Designing a minibinder against YtkD

How can a small protein grip a surface where oily side chains lie among acidic ones? This site on YtkD, a putative 8-oxo-dGTP diphosphatase from Bacillota, mixes aromatic and aliphatic groups with glutamates and exposed backbone. A binder has to cover the nonpolar parts without burying polar groups that have no partner.

The target sequence, which may be one domain of the protein, is: MNIDFYNIGAVKDEDINFVVIVSRYHDKWIMARHKERTTWEIPGGHREPLEDIDLAAHRELFEETGAKEFALFPVCIYSVSNEETISFGKLYYAEVTSIGPLPNSEIEEIHLVSEFPETNLTYPLIMPFLYKKVLEYLSIIEEI

The starting design, an 80-residue minibinder, is: MSREALERLAAKVERLRSDPSVRFSEEEVREVQAEVEGGALSANFNLSEEEQQRRYFQFAMGVIRRYPSLARYFSEGAQQ

Folding the sequences together gives this model.
Amino acid sequence: MNIDFYNIGAVKDEDINFVVIVSRYHDKWIMARHKERTTWEIPGGHREPLEDIDLAAHRELFEETGAKEFALFPVCIYSVSNEETISFGKLYYAEVTSIGPLPNSEIEEIHLVSEFPETNLTYPLIMPFLYKKVLEYLSIIEEI
Amino acid sequence: MSREALERLAAKVERLRSDPSVRFSEEEVREVQAEVEGGALSANFNLSEEEQQRRYFQFAMGVIRRYPSLARYFSEGAQQ
């Protein structure tokens, strides 16, 4: 399994089917737990048919965390591949300023963490790399 | 982008700071989005794409720190 990163615009929009939103609320990272799981994941999901990819990110962040007010910043395109398949997603950073009740979705609860968890992840071979990419983005965009 | 438009926006944002019941119309939302995402920032024709992204991010975060309810206006999906 390989994870690769691309600049925004380097992959055809129609080929991008997933969104992942690394988000912060009051200096803590937002993790979500699926109703059928005991593991934690970064908010995200599949684009719906004919849905704009950035609107999908807005929708998924609201649906999976209850975030009501937030700024959304695209970071890059990523791919997950093996010998047989490749899929593309769009990676975002979100600064969340208001969280409401968790809407009726597949998510049971959210957890606010000071440090990104190294264990008990739904996608342990993917999510840590996406998180680290966002940290790299933030260090560059906020500084020299 | 016109100086009058920027001053009008700043004045409204200032009122929001002292009166949290202030609300932005759909037209004003578009003005905030245009000012942050494209208007004044894109007028800097000699800036690299990375420098423009950095200035956009820093401006958005500065506004959000002062006025958290404006966060929703700094999203590419909210251009309607």

Every structure and binding effect described here is predicted by computation, not measured. Each trial alters the current lead, the best design so far, and is compared with it. Target residues are labelled as such, and all others belong to the binder.

1. What does Phe74Asp do? Phe74 lies in a loop, touching target Ala71 and sharing a backbone-to-backbone hydrogen bond with target Leu72. Prediction: The variant underperforms in silico, and the starting design stays. No reliable binding arrangement emerges. Aspartate has the same backbone groups, so the likely cause is the exchange of a nonpolar ring for a negative charge near an acidic surface.

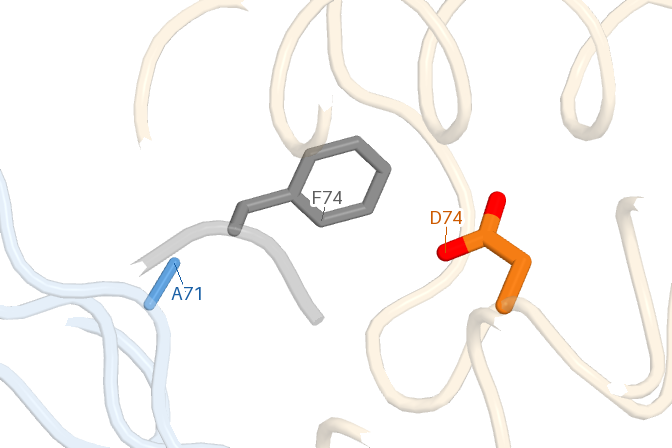
Phe74Asp near target Ala71, with the variant laid onto the earlier design's pose, the old side chain in gray, the new one in orange and the target in blue. Throughout, dashed lines are the polar contacts of just the one model drawn; the text counts only contacts that most of the models share.

2. How do Arg23Glu, Arg55Tyr and Glu76Pro fare together? Neither Arg23 in a loop nor Arg55 in helix 3 contacts the target steadily, while loop residue Glu76 lies against target Asp54 and Pro74. Prediction: This design is predicted to bind better and becomes the current lead. Pro76 rests against target Asp54 and Leu72, and the other new residues make no steady contact. Removing a negative charge beside the aspartate plausibly relieves repulsion, though that change is not tested alone.

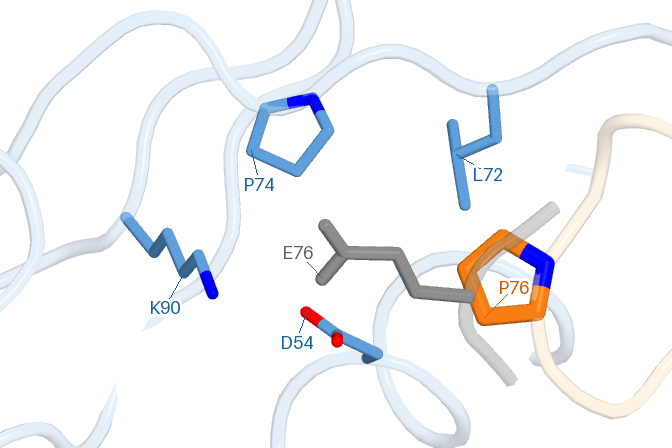
Glu76Pro with target Asp54, Leu72, Pro74 and Lys90.

3. What follows from Gln33Val, Phe45Gly and Ile64Ser? Gln33 in helix 2 and Phe45 in a loop have no lasting target contacts, and Ile64 in helix 3 grazes target Ala71, Glu95 and Thr97. Prediction: The result is superior by the score, and all three changes are kept. Ser64 grazes target Ala71 and Thr97, while Val33 and Gly45 remain unengaged. Arg65 gains a salt bridge to target Glu95, and contact with target Tyr93 passes from Phe57 to Met61. A smaller residue at 64 may let its neighbors settle, but the credit belongs to the set.

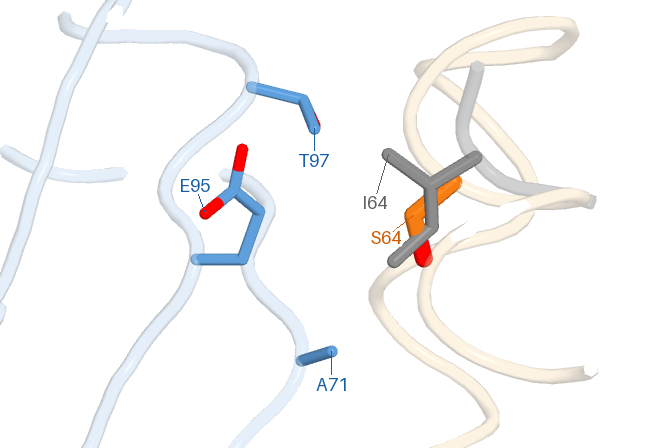
Ile64Ser with target Ala71, Glu95 and Thr97.

4. What about Asn44Tyr, Met61Tyr and Pro76Lys? Loop residue Asn44 hydrogen-bonds to the backbone of target Ile8. Met61 in helix 3 meets target Phe73, Tyr93 and Glu95, and Pro76 meets target Asp54, Leu72 and Pro74. Prediction: A large predicted loss leaves the current lead in place. The binder's position becomes uncertain. A rigid ring may not fit where flexible methionine does, although either loop change could also be responsible.

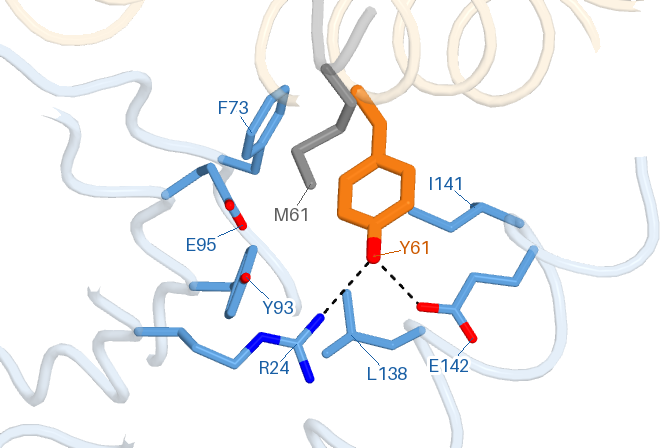
Met61Tyr among target residues including Phe73, Tyr93 and Glu95.

5. How does the design respond to Val13Arg, Ala71Met and Phe74Ile? Val13 in helix 1 brushes target Ile144. The binder's Ala71, in helix 4, sits against target Phe70 and Thr97, and Phe74 engages target Ala71 and Leu72. Prediction: It is predicted to bind far worse and is dropped. No dependable complex is modelled. Crowding at 71 and loss of the ring at 74 are both plausible causes.

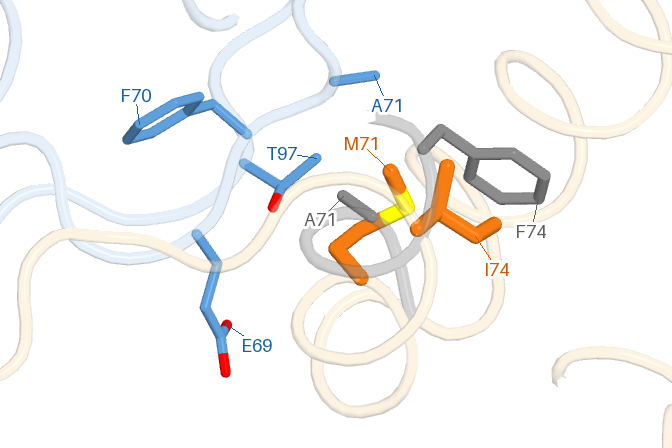
Ala71Met and Phe74Ile with target Glu69, Phe70, Ala71 and Thr97.

6. What comes of Asn44Met, Phe57Val and Ala71Ser? Asn44 bonds to the backbone of target Ile8, and Ala71 touches target Phe70 and Thr97. Phe57 in helix 3 spans target Phe73, Tyr137, Leu138, Ile141 and Glu142. Prediction: The variant is inferior by the score and is not kept. Val57 reaches only target Phe73 and Ile141, and Met44 has no steady partner. Met61 loses target Glu95, and Arg72 loses its salt bridge to target Glu69. Ser71 adds hydrogen bonds to target Thr97 and the backbone of target Phe70, and Gln58 gains contact with target Ile141. These additions apparently cannot offset the losses, perhaps chiefly the nonpolar surface that the ring covers.

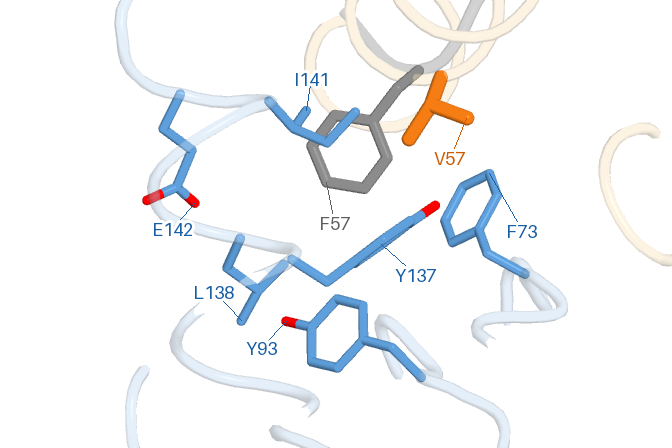
Phe57Val among target residues including Phe73, Leu138 and Ile141.

7. Where do Asn44Leu, Gln58Glu and Pro76Tyr take the design? Gln58 in helix 3 touches target Ile144 and hydrogen-bonds to the backbone of target Ile141, Glu142 and Glu143. Asn44 reaches target Ile8, and Pro76 meets target Asp54, Leu72 and Pro74. Prediction: It underperforms badly in silico, so the current lead stands. The variant cannot be placed reliably. Glutamate lacks glutamine's hydrogen-bond donor and brings a negative charge to an acidic stretch, which may explain part of the loss.

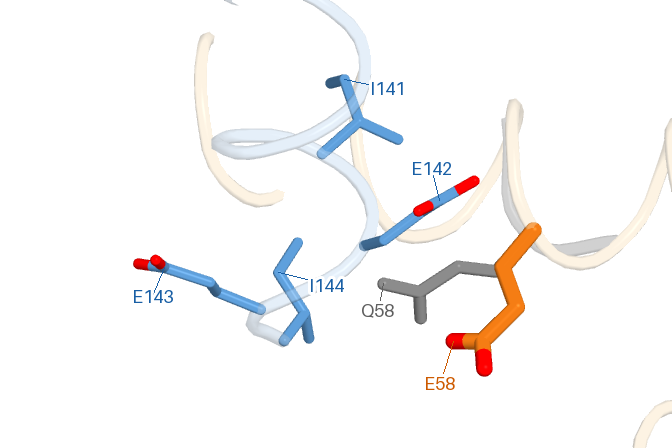
Gln58Glu with target Ile141, Glu142, Glu143 and Ile144.

8. What does Glu50Leu do alone? Glu50, in helix 3, has no steady partner on the target. Prediction: The change is predicted to boost binding and is carried forward. Leu50 lies against target Ile140, and Gln58 adds packing against target Glu142. Leucine probably extends the nonpolar interface, and shedding a negative charge may also help.

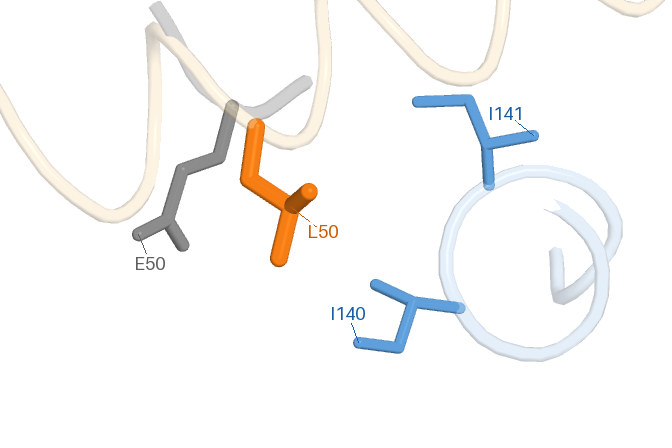
Glu50Leu with target Ile140 and Ile141.

9. What is the effect of Ser18Ala, Gly38Glu and Ser69Ala? Ser18 in helix 1 and Gly38 in helix 2 lack steady target contacts, while Ser69 in helix 4 skims target Glu69. Prediction: The designs are about level by the score, and the current lead is retained. Ala69 skims the same glutamate and the others stay unengaged, consistent with a largely unaltered interface.

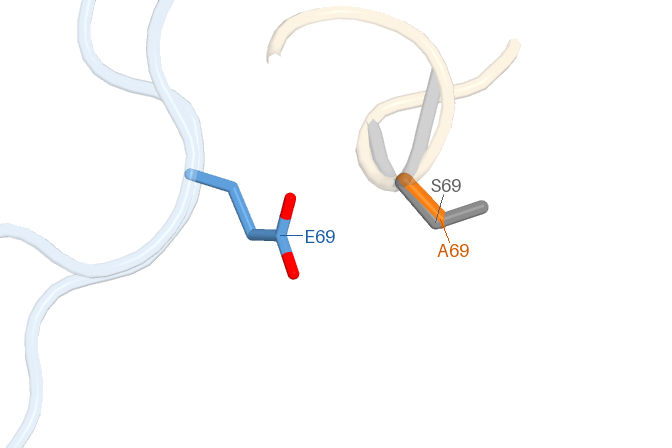
Ser69Ala beside target Glu69.

10. How do Arg54His, Ala60Glu and Pro76Ser compare? In helix 3, Arg54 hydrogen-bonds to the backbone of target Ile140 and Glu143, touches target Ile141 and forms a salt bridge with target Glu143. Ala60, in the same helix, faces target Phe73, and Pro76 meets target Asp54, Leu72 and Pro74. Prediction: The set is predicted to diminish binding sharply and is discarded. Its contacts cannot be trusted. Histidine may be too short to replace arginine, and glutamate may press a charge against the target's ring.

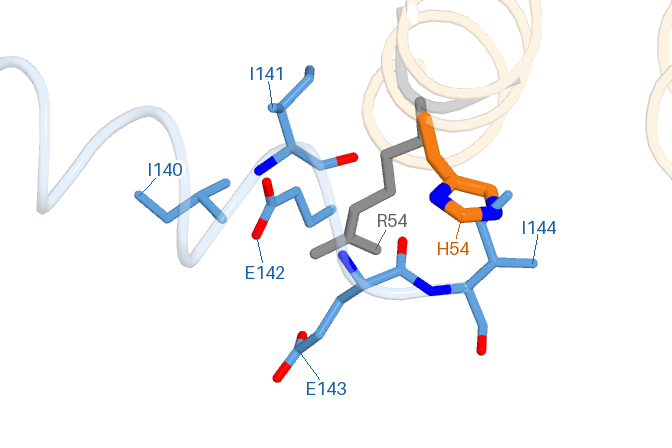
Arg54His, laid onto the earlier design's pose, with target Ile140 through Ile144.

11. What happens with Tyr55Ile, Gln58Tyr and Arg65Tyr, all in helix 3? Tyr55 and Gln58 now both touch target Ile144, and Gln58 bonds to the backbone of target Glu142. Arg65 pairs with target Glu95, close to the like charge of target Arg24. Prediction: The variant is far inferior by the score and is set aside. No clear docking emerges. Losing both the amide and the salt bridge could outweigh any relief of repulsion between the arginines.

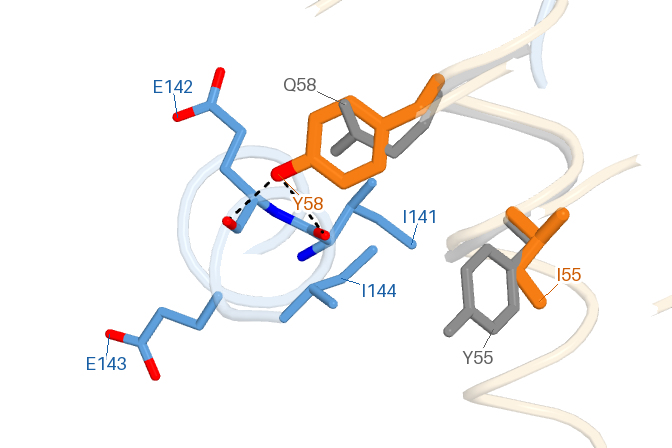
Gln58Tyr and Tyr55Ile with target Ile141 through Ile144.

12. What do Arg54Phe, Pro68Arg and Phe74Trp bring? Arg54 engages target Ile140, Ile141 and Glu143, and Phe74 engages target Ala71 and Leu72. Pro68 in helix 4 rests on target Thr97 and hydrogen-bonds to it through its own backbone. Prediction: They bring a large predicted loss, and none is kept. The modelled complex is unreliable. Phenylalanine cannot reproduce arginine's polar bonds, and the larger residues at 68 and 74 may fit poorly.

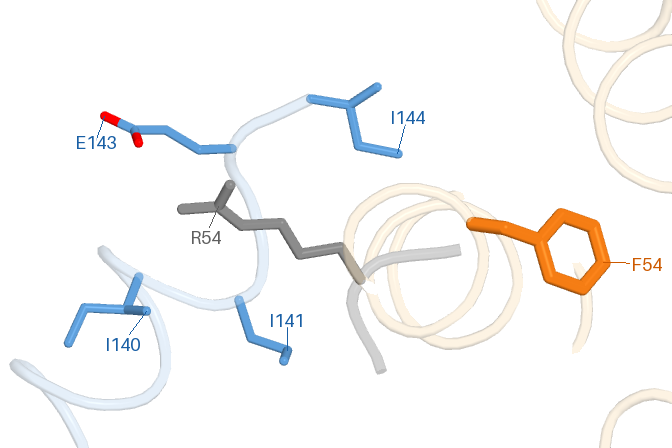
Arg54Phe, laid onto the earlier design's pose, with target Ile140, Ile141, Glu143 and Ile144.

13. How does Phe74Tyr fare? Phe74 still touches target Ala71 and pairs its backbone with that of target Leu72. Prediction: The variant is predicted to bind far worse, and phenylalanine stays. A single added hydroxyl leaves the binder without a convincing placement. Together with Phe74Asp, this suggests a position that disfavors polar side chains, though the contacts do not explain the size of the loss.

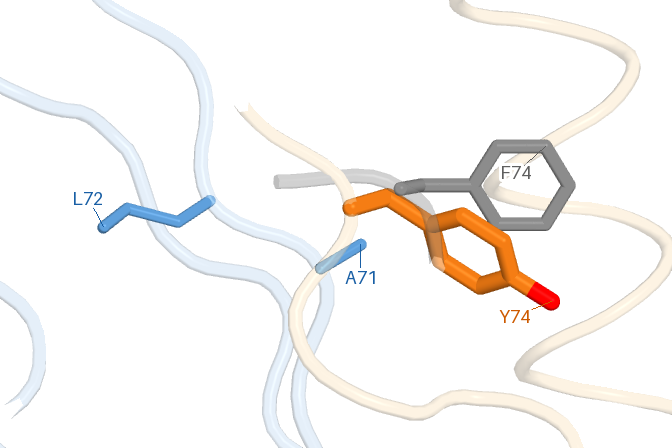
Phe74Tyr with target Ala71 and Leu72.

14. What results from Leu6Phe, Ser69Ala and Gln79Asn? Leu6 in helix 1 and Gln79 in the terminal loop make no steady target contact, and Ser69 skims target Glu69. Prediction: This variant outperforms the current lead in silico and replaces it. The new residues engage the target no more than the old. Elsewhere, Arg17 in helix 1 reaches target Ile144, while Gln58 loses its packing against target Glu142 but keeps the hydrogen bond. These contacts do not clearly explain the gain.

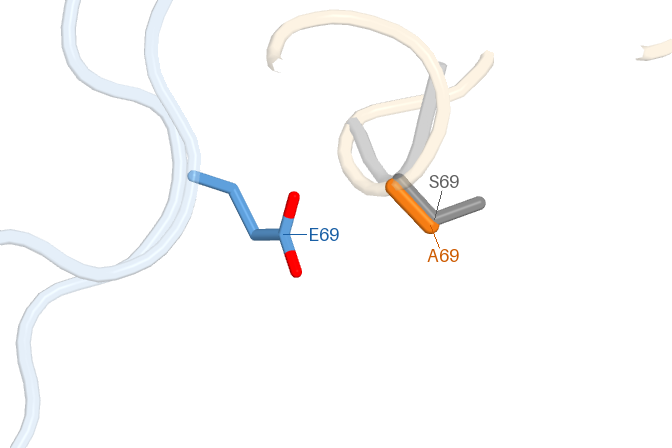
Ser69Ala with target Glu69.

15. What about Arg54Lys, Phe57Leu and Arg72His? Arg54 engages target Ile140, Ile141 and Glu143. Phe57 covers target Phe73, Leu138, Ile141 and Glu142, and Arg72 in helix 4 forms a salt bridge with target Glu69. Prediction: The predicted loss is large, and the changes are rejected. No trustworthy interface remains to inspect. Lysine keeps the charge and leucine the oiliness, so shape may matter at those positions, or mostly neutral histidine may forfeit the salt bridge.

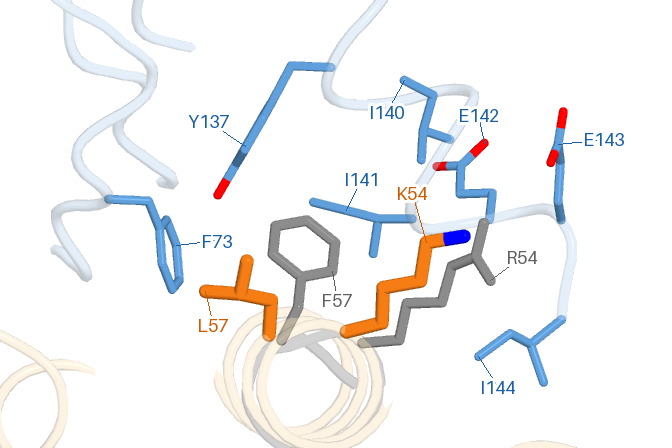
Phe57Leu and Arg54Lys among target residues including Phe73, Ile140, Ile141 and Glu143.

16. What does Ala34Arg do? Ala34 sits in helix 2 without a steady target contact. Prediction: Computed binding is essentially unchanged, and the current lead keeps alanine. Arg34 finds no partner either, suggesting that positive charge does little unless it reaches the target's acids.

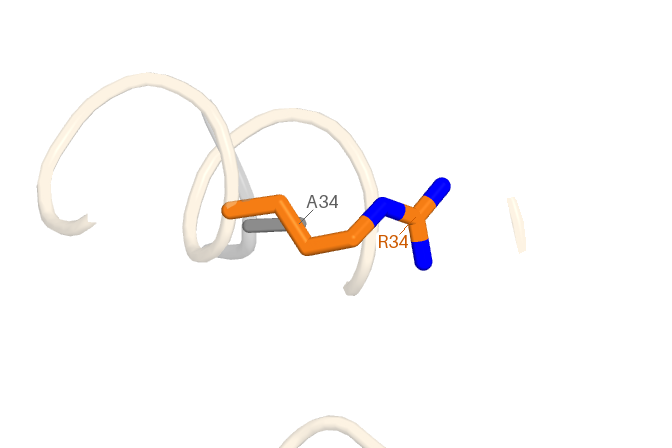
Ala34Arg, with no target residue close enough to be drawn.

17. How do Pro68Tyr, Ala71Phe and Pro76Lys fare? Pro68 contacts target Thr97, Ala71 contacts target Phe70 and Thr97, and Pro76 contacts target Asp54, Leu72 and Pro74. Prediction: The variant underperforms greatly in silico and is not adopted. Its binding arrangement is uncertain. Two rings in place of compact residues may push helix 4 off the target, though Lys76 could contribute.

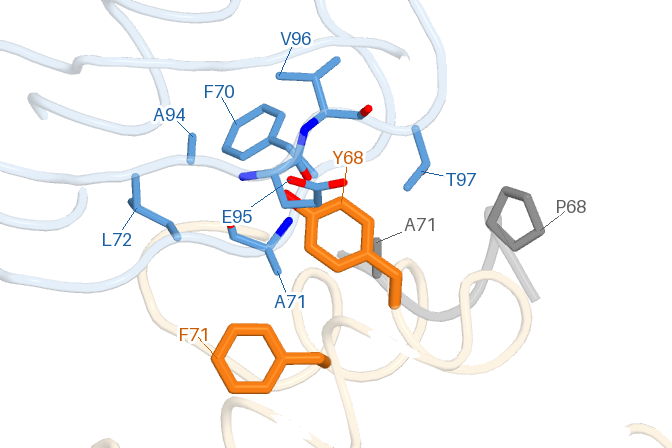
Pro68Tyr and Ala71Phe, laid onto the earlier design's pose, with target residues including Phe70, Ala71 and Thr97.

Which design is best overall? The one from trial 14 is predicted to bind far better than the start, with a confidently modelled interface. It carries Leu6Phe, Arg23Glu, Gln33Val, Phe45Gly, Glu50Leu, Arg55Tyr, Ile64Ser, Ser69Ala, Glu76Pro and Gln79Asn.

Its sequence is: MSREAFERLAAKVERLRSDPSVEFSEEEVREVVAEVEGGALSANGNLSELEQQRYYFQFAMGVSRRYPALARYFSPGANQ

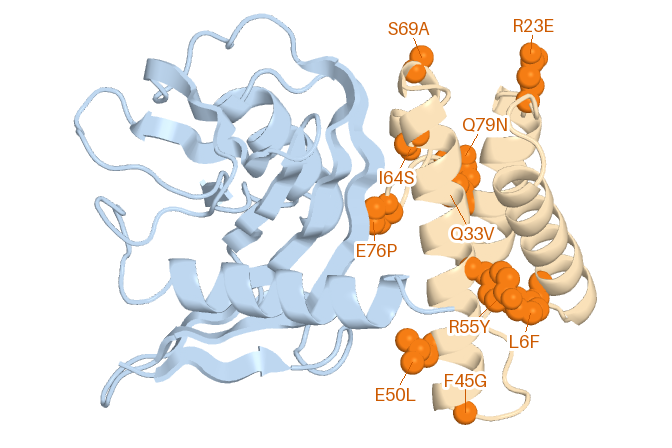
The whole final complex, with the target in pale blue, the binder in pale orange and side chains that differ from the start as orange spheres.

What does this target want from a binder? The predictions favor a nonpolar face on helix 3. Tyr56, Phe57, Ala60 and Met61 gather around target Phe73, with Phe57 also reaching target Leu138 and Ile141. Leu50 extends the coverage to target Ile140, and Tyr55 to target Ile144. Around that face they favor well-placed polar partners: Arg54, Arg65 and Arg72 for target Glu143, Glu95 and Glu69 respectively, and hydrogen-bond donors at 54 and 58 for the backbone near the target's C-terminus. Along the target's strands they favor compact Pro68, Ala71 and Pro76, with phenylalanine at 74.

The predictions disfavor aspartate or tyrosine at 74, smaller side chains at 57, replacement of Arg54, acids at 58, 60 or 76, and added bulk at 61, 68 or 71. The preferences at 50 and 74 rest on single changes, while the others are inferred from contacts and combined changes and are less certain.